Researcher: The target is aminoglycoside N(6')-acetyltransferase type 1, from Clostridium.
Target sequence: MEFSKSLQEYSFERVNQETINSLVDLELELWPDNERESLLRDTFVLLDNSDNNIFLVCRKSNQNVGFIHVSLRHDYVEGADFSPTGFIEGIYVEESFRGIGIARKLVECGEVWCREKGCRQLASDIELNNKGSFDFHNSIGFEETNRIICFLKNI
Starting binder sequence: MTFEELLRLYGFSEEQIERILAVLAAQEDQEVLDHMKSLIQTAFVKFRRLNPDQKGNPEAYMKYALRRALKSKNPGRRELAERLLEVV

The two are predicted to dock like this:
């Protein structure tokens, strides 16, 4: 593993009651216009549906430094050939911890879970102006399937 | 939490909840029902993450969720989504 040596001080774990508050802190950084209480409540909602959702955190010295939320989608996913399809619903790594392979490892752990659930494919989406996420996805083996440009005219 | 409680959490009125639950109760395929509920749950969370200013607009949440279900390769899922769209 090209990053395994540099990640020896890091653990990758499923979220539990002890780590959920630190996870929500990372969610706030990813979605800063949200209220903390809403993110916490929504996270509990998804954790109750553990057959279709997993949250994994990366920890260093009792600090969550990154997370991933992967879901199973049993419906249409753009470009997918098989159901269920794993889907990255959110991924984030603290800026000071980027560039050492944490996000790649989070995705790999999510892939393991998806395979256990019978998935053959993992999908994701990004906003078109998010070049960092675009480059990251390409670097770890995702292929772009579609883009949508929406137009509207008042008449 | 129950699906009914989920709908209340996202601001649906009791009348809307009653109509939605009636459509779901008529669904005989348990797998279609379970997948639809999971889709709605995940979609509601994702919609709120991306659109926090839309709190109190439950119709927007449901329309967002149903867009994906209407494209499902599973015809039972598509039919259920159409029925749900009619009562929202």
């Amino acid at each position: 593993m090209e990053f395994s040596k540099s990640l020896q001080e890091y653990s990758f774990e499923r979220v539990n009651q002890e780590t959920i508050n630190s996870l929500v802190d990372l969610e706030l950084e990813l979605w800063p216009d949200n209220e903390r209480e809403s993110l916490l409540r929504d996270t509990f909602v998804l954790l109750d549906n553990s057959d279709n959702n997993i949250f994994l955190v990366c920890r260093k010295s009792n600090q969550n430094v990154g997370f991933i939320h992967v879901s199973l989608r049993h419906d249409y996913v753009e470009g997918a050939d098989f159901s269920p399809t794993g889907f990255i619903e959110g991924i984030y790594v603290e800026e000071s911890f980027r560039g050492i392979g944490i996000a790649r490892k989070l995705v790999e752990c999510g892939e393991v879970w998806c395979r256990e659930k019978g998935c053959r494919q993992l999908a994701s989406d990004i906003e078109l102006n998010n070049k960092g996420s675009f480059d990251f996805h390409n670097s770890i083996g995702f292929e772009e399937t579609n883009r949508i440009i929406c137009f509207l005219k008042n008449i | 939490m129950t699906f009914e409680e989920l709908l209340r959490l996202y601001g649906f009125s009791e009348e809307q909840i009653e109509r939605i639950l009636a459509v779901l109760a008529a669904q005989e395929d348990q797998e279609v029902l379970d997948h639809m509920k999971s889709l709605i749950q995940t979609a509601f969370v994702k919609f709120r993450r991306l659109n926090p200013d839309q709190k109190g607009n439950p119709e927007a949440y449901m329309k967002y969720a149903l867009r994906r279900a209407l494209k499902s390769k599973n015809p039972g899922r598509r039919e259920l989504a159409e029925r749900l769209l009619e009562v929202v």
Structures and binding effects alike are computational inferences here, not observations.

Researcher: Is binding better after two mutations, alanine 25 to serine and lysine 46 to arginine, or not?

Modeller: Better, yes, by prediction, so both are carried forward. Residue 25, in helix 2, has no steady target contact before or after. In helix 3, Lys46 forms salt bridges with the target's Glu89 and Asp125 despite sitting near its like-charged Arg73, and Arg46 keeps that whole pattern. Arginine's charge plausibly suits the acidic pair at least as well as lysine's, but the contacts don't show where the gain comes from.

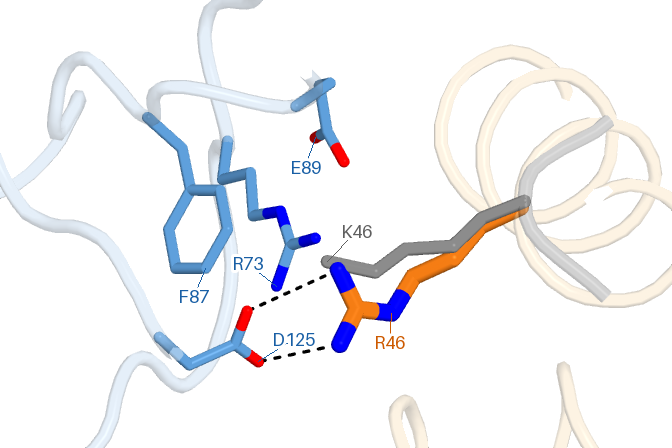
Lysine 46 to arginine, old side chain gray and new one orange, with the target's Arg73, Phe87, Glu89 and Asp125 in blue. Only one of the repeated predictions is pictured each time, with dashes for its possible hydrogen bonds; only those that persist from model to model count as bonds in the text.

Researcher: After glutamate 28 to lysine and threonine 42 to asparagine, does the binder bind the target more or less avidly?

Modeller: More avidly, it seems from the models, and this variant becomes the incumbent. Residue 28 sits in a loop, without steady contact either way. In helix 3, Thr42 only grazes the target's Leu46, Ser71 and Glu89, whereas Asn42 hydrogen-bonds to Glu89. That polar match to an acid may help, though the two mutations aren't separated. It comes despite losing the binder's Leu6 contact with Val45 and its Ser38 hydrogen bond to Asn49.

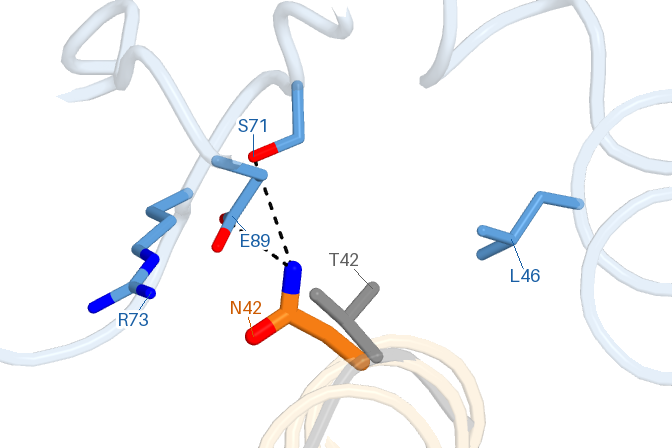
Threonine 42 to asparagine, with the target's Leu46, Ser71, Arg73 and Glu89.

Researcher: Relative to the incumbent, would asparagine 42 to tyrosine with lysine 55 to leucine be expected to raise or lower binding?

Modeller: Lower it, most likely, and by a lot; the incumbent stays. Tyr42 gives up the hydrogen bond to the target's Glu89 and instead lies against Arg73 and Asp75, hydrogen-bonding to Asp75. In the loop after helix 3, Lys55 has a salt bridge with the target's Glu35; Leu55 merely brushes its Ser38. The binder's Met1 also leaves the target's Val45, though Leu6 reaches it. Losing the Glu89 partner is a plausible cause, but the pair can't be untangled.

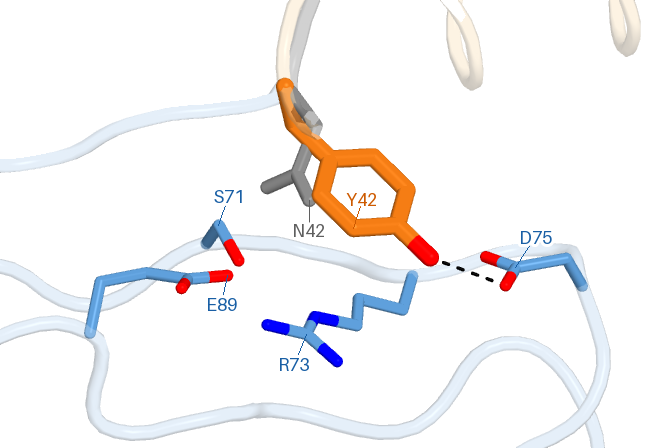
Asparagine 42 to tyrosine, with the target's Ser71, Arg73, Asp75 and Glu89.

Researcher: Is binding better after leucine 39 to methionine and lysine 55 to leucine, or not?

Modeller: Not. It's predicted to be far worse, so neither is kept. Met39, in helix 3, still rests on the target's Asp75, as Leu39 does. Leu55 loses Lys55's salt bridge with Glu35 and finds no steady contact. Elsewhere, the binder's Arg48 comes away from the target's Ser38, while its own Ser38 gains a hydrogen bond to Asn49. These changes don't explain so large a drop, nor which mutation drives it.

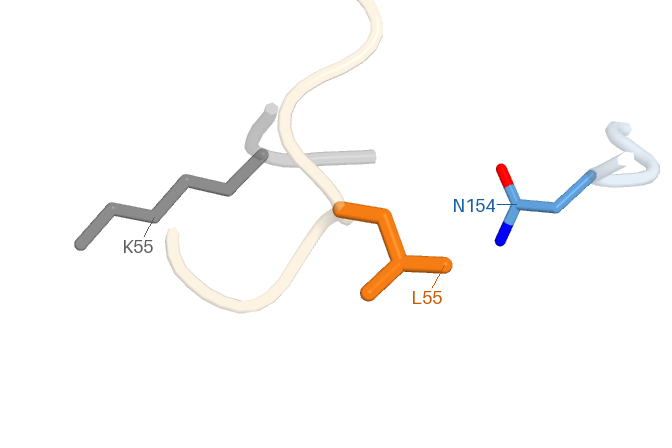
Lysine 55 to leucine, the old binder laid onto the new pose, with the target's Asn154.

Researcher: After histidine 35 to arginine alone, does the binder bind more or less avidly?

Modeller: Apparently neither; predicted binding looks unchanged, and the incumbent keeps His35. This helix 3 residue both touches and hydrogen-bonds to the target's His74. Arg35 keeps the touch but not the hydrogen bond, while the binder's Leu6 gains contact with Val45. The likely reading is that this hydrogen bond matters little.

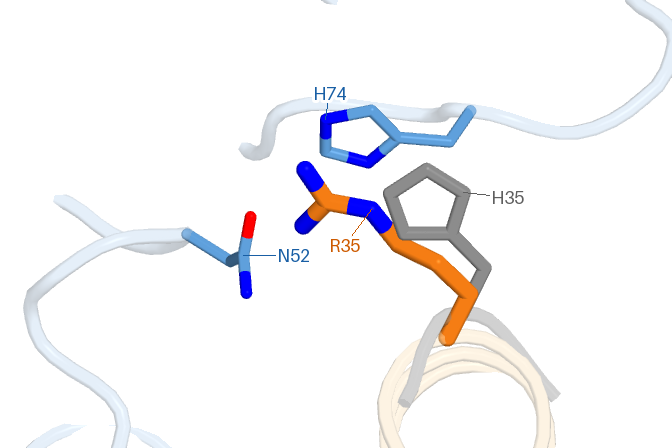
Histidine 35 to arginine, with the target's Asn52 and His74.

Researcher: Would leucine 39 to lysine and valine 45 to alanine be expected to raise or lower binding?

Modeller: Lower it, most likely, and heavily; the incumbent stands. In helix 3, Leu39 rests on the target's Asp75, and Val45 on its Asp42 and Leu46. With both changed, the model can't settle on how the binder sits, so there are no new contacts to trust. A charge at 39 and a smaller side chain at 45 both remove nonpolar surface, which probably hurts, but their shares are unknown.

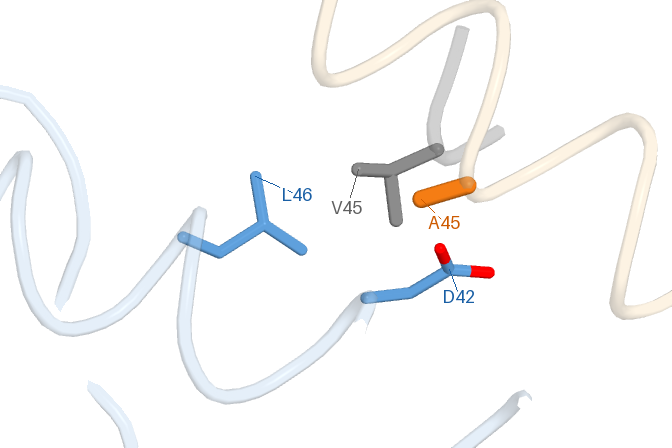
Valine 45 to alanine, with the target's Asp42 and Leu46.

Researcher: Is binding better after arginine 48 to glutamate and arginine 77 to tyrosine, or not?

Modeller: Not better; predicted to be unchanged, so neither is adopted. In helix 3, Arg48 pairs with the target's Asp42 and touches Ser38. Glu48 pairs with Arg41 instead, but sits near the like-charged Asp42. In helix 5, Arg77's side chain hydrogen-bonds to the backbone of the target's His74; Tyr77 trades that for contact with His74 and Asp75. Gains and losses plausibly balance, though one mutation could be masking the other.

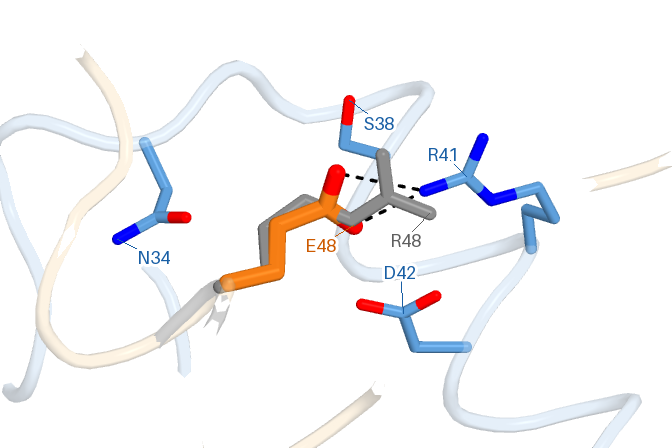
Arginine 48 to glutamate, with the target's Asn34, Ser38, Arg41 and Asp42.

Researcher: After lysine 71 to arginine, does the binder bind more or less avidly?

Modeller: Apparently neither; the models show no real change, and Lys71 stays. From helix 4, Lys71 lies against the target's Tyr76. Arg71 does the same and adds a salt bridge with Glu78. That extra pairing evidently brings no predicted benefit, and the contacts don't say why.

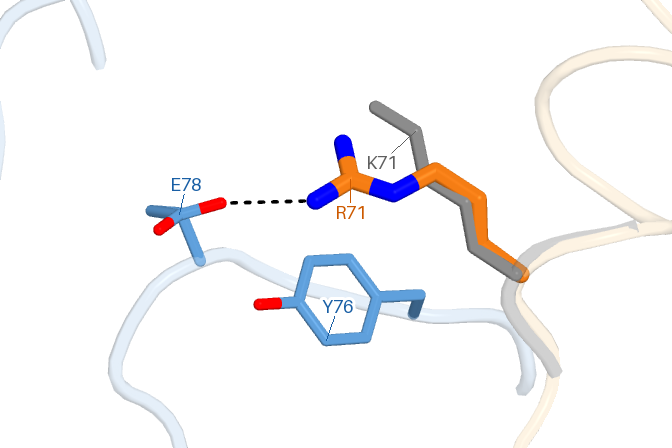
Lysine 71 to arginine, with the target's Tyr76 and Glu78.

Researcher: Would leucine 9 to isoleucine with arginine 68 to tyrosine be expected to raise or lower binding?

Modeller: Lower it, most likely, so the incumbent holds. Ile9, in helix 1, still rests on the target's Arg41, as Leu9 does. In helix 4, Arg68 has a salt bridge with Asp75 although the target's Arg73 is close by; Tyr68 lies on Tyr76 instead. An uncharged tyrosine can't replace that salt bridge, a likely part of the loss. The hydrogen bonds from Met1's backbone to Asp48 and from Asn42 to Glu89 disappear too.

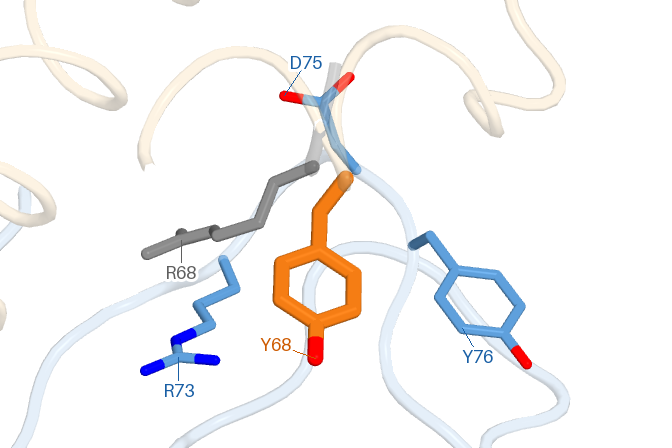
Arginine 68 to tyrosine, with the target's Arg73, Asp75 and Tyr76.

Researcher: Is binding better after tyrosine 10 to phenylalanine and arginine 68 to histidine, or not?

Modeller: Not. It's worse by prediction, and both are dropped. In helix 1, Tyr10 hydrogen-bonds to the target's Asp42; Phe10, without the hydroxyl, only skims it. His68 rests on Tyr76 and lacks Arg68's salt bridge with Asp75. Asn42 also swaps its hydrogen bond to Glu89 for one to Asn53. Lost polar pairing probably contributes, but at which position is unresolved.

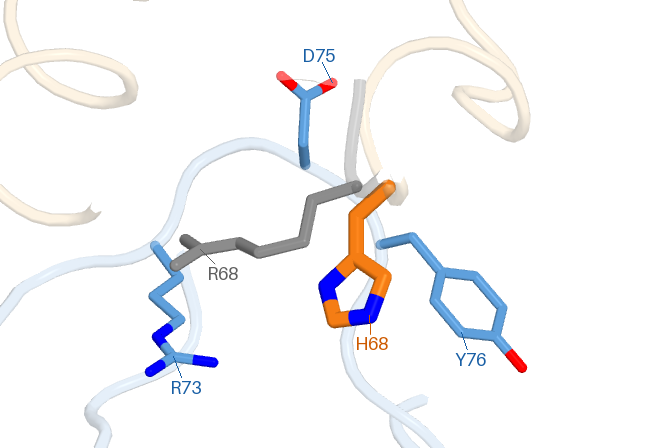
Arginine 68 to histidine, with the target's Arg73, Asp75 and Tyr76.

Researcher: After methionine 1 to phenylalanine and tyrosine 10 to isoleucine, does the binder bind more or less avidly?

Modeller: Far less avidly, it seems from the predictions; the incumbent remains. Phe1, at the chain's start, still rests on the target's Val45, but the backbone hydrogen bond to Asp48 is gone. Ile10 has no steady contact, and its nonpolar side chain can't hydrogen-bond to Asp42 as Tyr10 does. The whole pose shifts, and the binder's Gln41, Asn42 and Val45 lose contacts as well, so no single cause stands out.

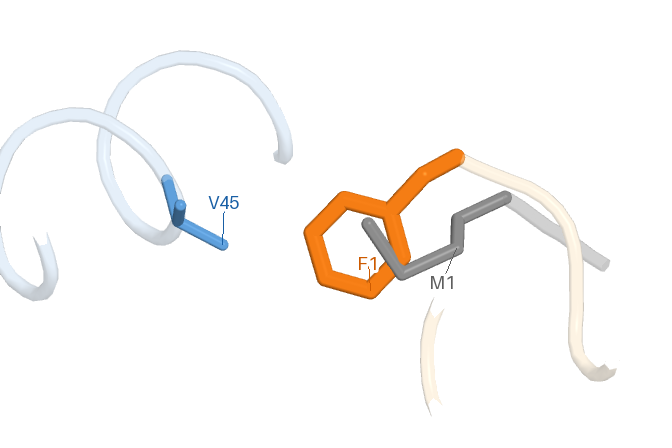
Methionine 1 to phenylalanine, the old binder laid onto the new pose, with the target's Val45.

Researcher: Would lysine 55 to glutamine on its own be expected to raise or lower binding?

Modeller: Neither; it would likely leave binding unchanged, and Lys55 is retained. Gln55 gives up the salt bridge with the target's Glu35 and just grazes Glu35 and Ser38. This exposed pairing therefore seems to count for little. Its loss alone is a poor explanation for the steep drops in the two variants carrying Leu55.

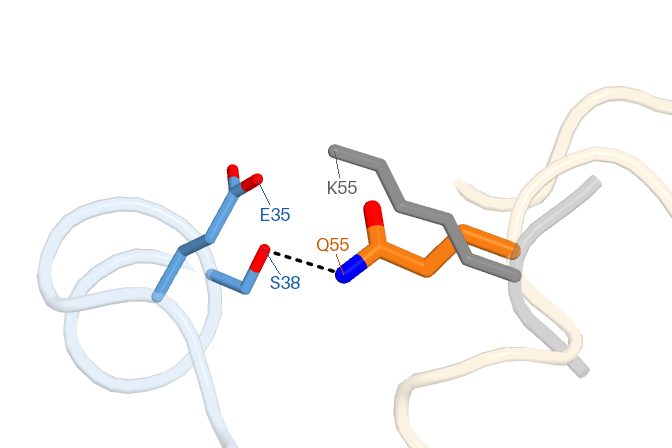
Lysine 55 to glutamine, with the target's Glu35 and Ser38.

Researcher: Is binding better after arginine 46 to isoleucine and lysine 71 to methionine, or not?

Modeller: Not. It's much worse in the predictions, so neither goes forward. Ile46 touches the target's Glu89 but can't form Arg46's salt bridges with Glu89 and Asp125. Met71 still lies on Tyr76, as Lys71 does. Leaving two acids without a charged partner is the likelier problem, though Met71 isn't cleared. Leu39 also leaves Asp75, and Met1's backbone loses its hydrogen bond to Asp48.

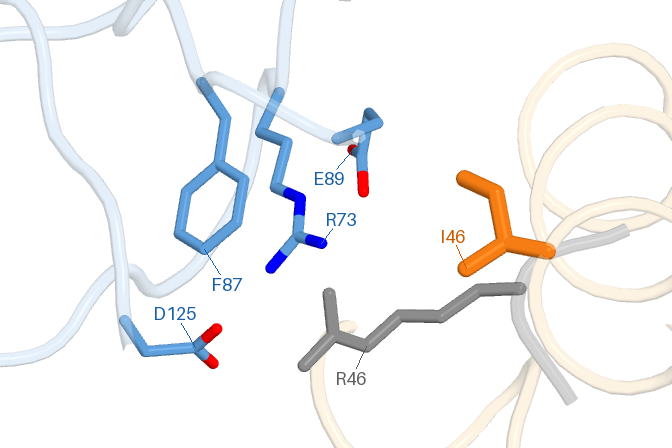
Arginine 46 to isoleucine, with the target's Arg73, Phe87, Glu89 and Asp125.

Researcher: After leucine 6 to tyrosine and glutamine 41 to asparagine, does the binder bind more or less avidly?

Modeller: Much less avidly, it seems from the models, and the incumbent stays. In helix 1, Leu6 lightly touches the target's Val45. In helix 3, Gln41 rests on Val45 and hydrogen-bonds to Asn49. The variant has no reliably predicted pose, so its contacts can't be read. Asparagine is shorter than glutamine and may not span the same gap, but Tyr6 could equally be to blame.

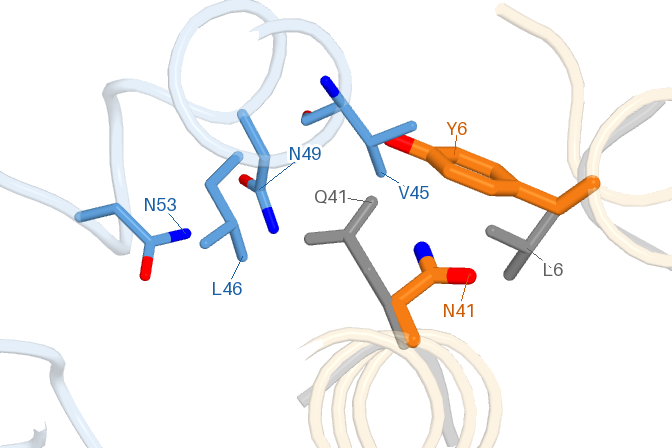
Glutamine 41 to asparagine and leucine 6 to tyrosine, the variant laid onto the earlier pose, with the target's Val45, Leu46, Asn49 and Asn53.

Researcher: Would arginine 48 to methionine with lysine 71 to phenylalanine be expected to raise or lower binding?

Modeller: Lower it, most likely, and by a wide margin; both are rejected. Met48 loses the salt bridge with the target's Asp42 and just brushes Asn34 and Asp42. Phe71 has a weaker hold on Tyr76 than Lys71 does. Asn42's hydrogen bond to Glu89 also goes, which may be part of the cost. The two mutations can't be told apart.

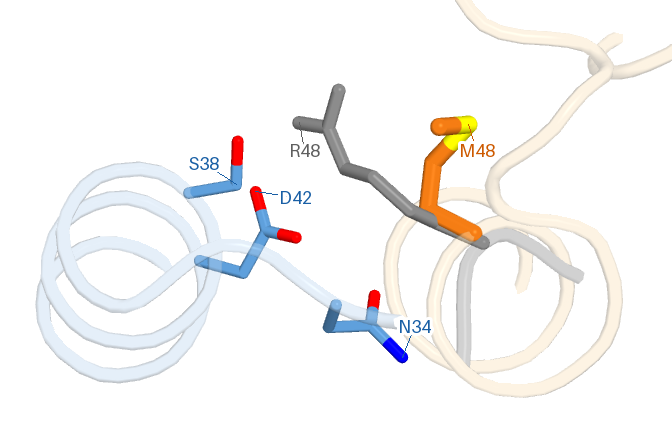
Arginine 48 to methionine, with the target's Asn34, Ser38 and Asp42.

Researcher: Is binding better after lysine 55 to histidine and arginine 68 to tyrosine, or not?

Modeller: Not. It's predicted to be worse, so the incumbent is unchanged. His55 has no steady contact, and Tyr68 only skims the target's Asp75 and Tyr76, without Arg68's salt bridge. Met1's backbone bond to Asp48 and Asn42's to Glu89 are missing again. Since Gln55 alone costs nothing, suspicion falls on the charge lost at 68, but His55 isn't tested by itself.

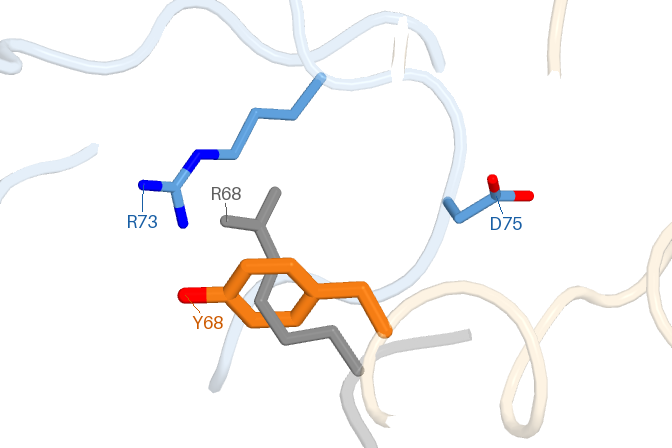
Arginine 68 to tyrosine, with the target's Arg73 and Asp75.

Researcher: After arginine 48 to leucine alone, does the binder bind more or less avidly?

Modeller: More avidly, it seems from the predictions, and Leu48 joins the incumbent. It gives up Arg48's salt bridge with the target's Asp42 and its contact with Ser38, and only lightly touches Asn34 and Arg41. Meanwhile, in helix 1, Leu6 now rests on Val45, and Tyr10 on Arg41 and Val45. A nonpolar side chain may favor this closer helix 1 contact, but that is an inference.

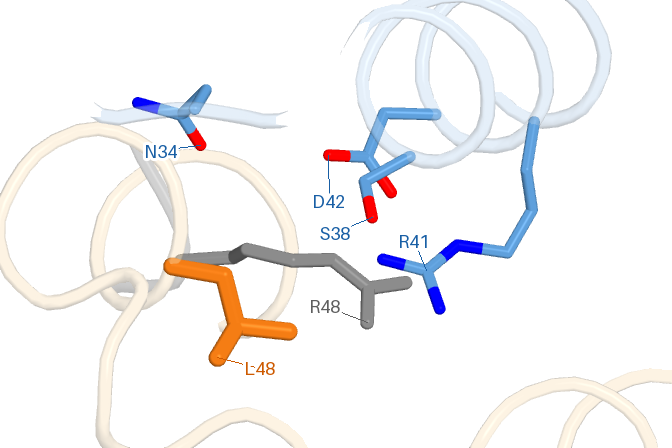
Arginine 48 to leucine, with the target's Asn34, Ser38, Arg41 and Asp42.

Researcher: Which design is the overall best, and what does it carry?

Modeller: It is this last variant, predicted to bind far better than the starting design. It carries Ser25, Lys28, Asn42, Arg46 and Leu48.
Final binder sequence: MTFEELLRLYGFSEEQIERILAVLSAQKDQEVLDHMKSLIQNAFVRFLRLNPDQKGNPEAYMKYALRRALKSKNPGRRELAERLLEVV

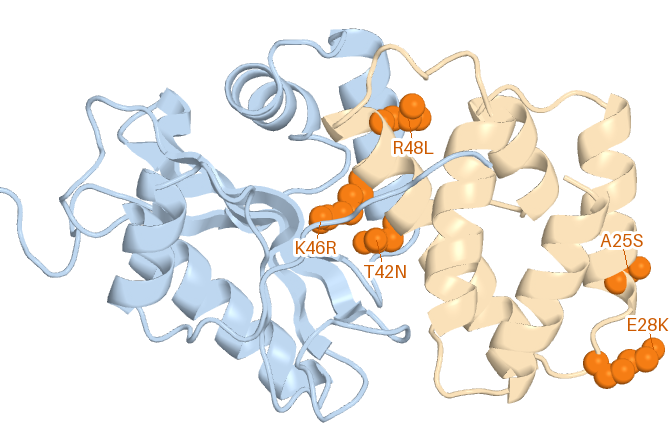
The whole final complex, target pale blue and binder pale orange, with the side chains that differ from the start as orange spheres.

Researcher: What does this target want from a binder?

Modeller: The predictions favor a helix 3 that mixes polar and nonpolar side chains. Position 46 wants a positive charge facing Glu89 and Asp125. Position 42 favors asparagine, hydrogen-bonded to Glu89; tyrosine there appears only in a failing pair. Leucine at 39, glutamine at 41 and valine at 45 look worth keeping, though every test of them is a paired one. Arg49, never varied, pairs with Glu27, touches Trp31 and hydrogen-bonds to His69, so it is a sensible residue to leave alone.

Position 48 shows that a salt bridge isn't always worth keeping: leucine is predicted to beat arginine. That doesn't license any nonpolar residue, because methionine fails there alongside Phe71.

Around helix 3, the predictions favor tyrosine at 10, near Asp42, and arginine at 68, paired with Asp75. Every variant lacking either does worse, always with a second mutation present. Positions 35, 55 and 71 tolerate His35 to arginine, Lys55 to glutamine and Lys71 to arginine. What to avoid is leaving Glu89 and Asp125 without a charged partner, and changing several contact residues at once, which also hides the cause of any loss.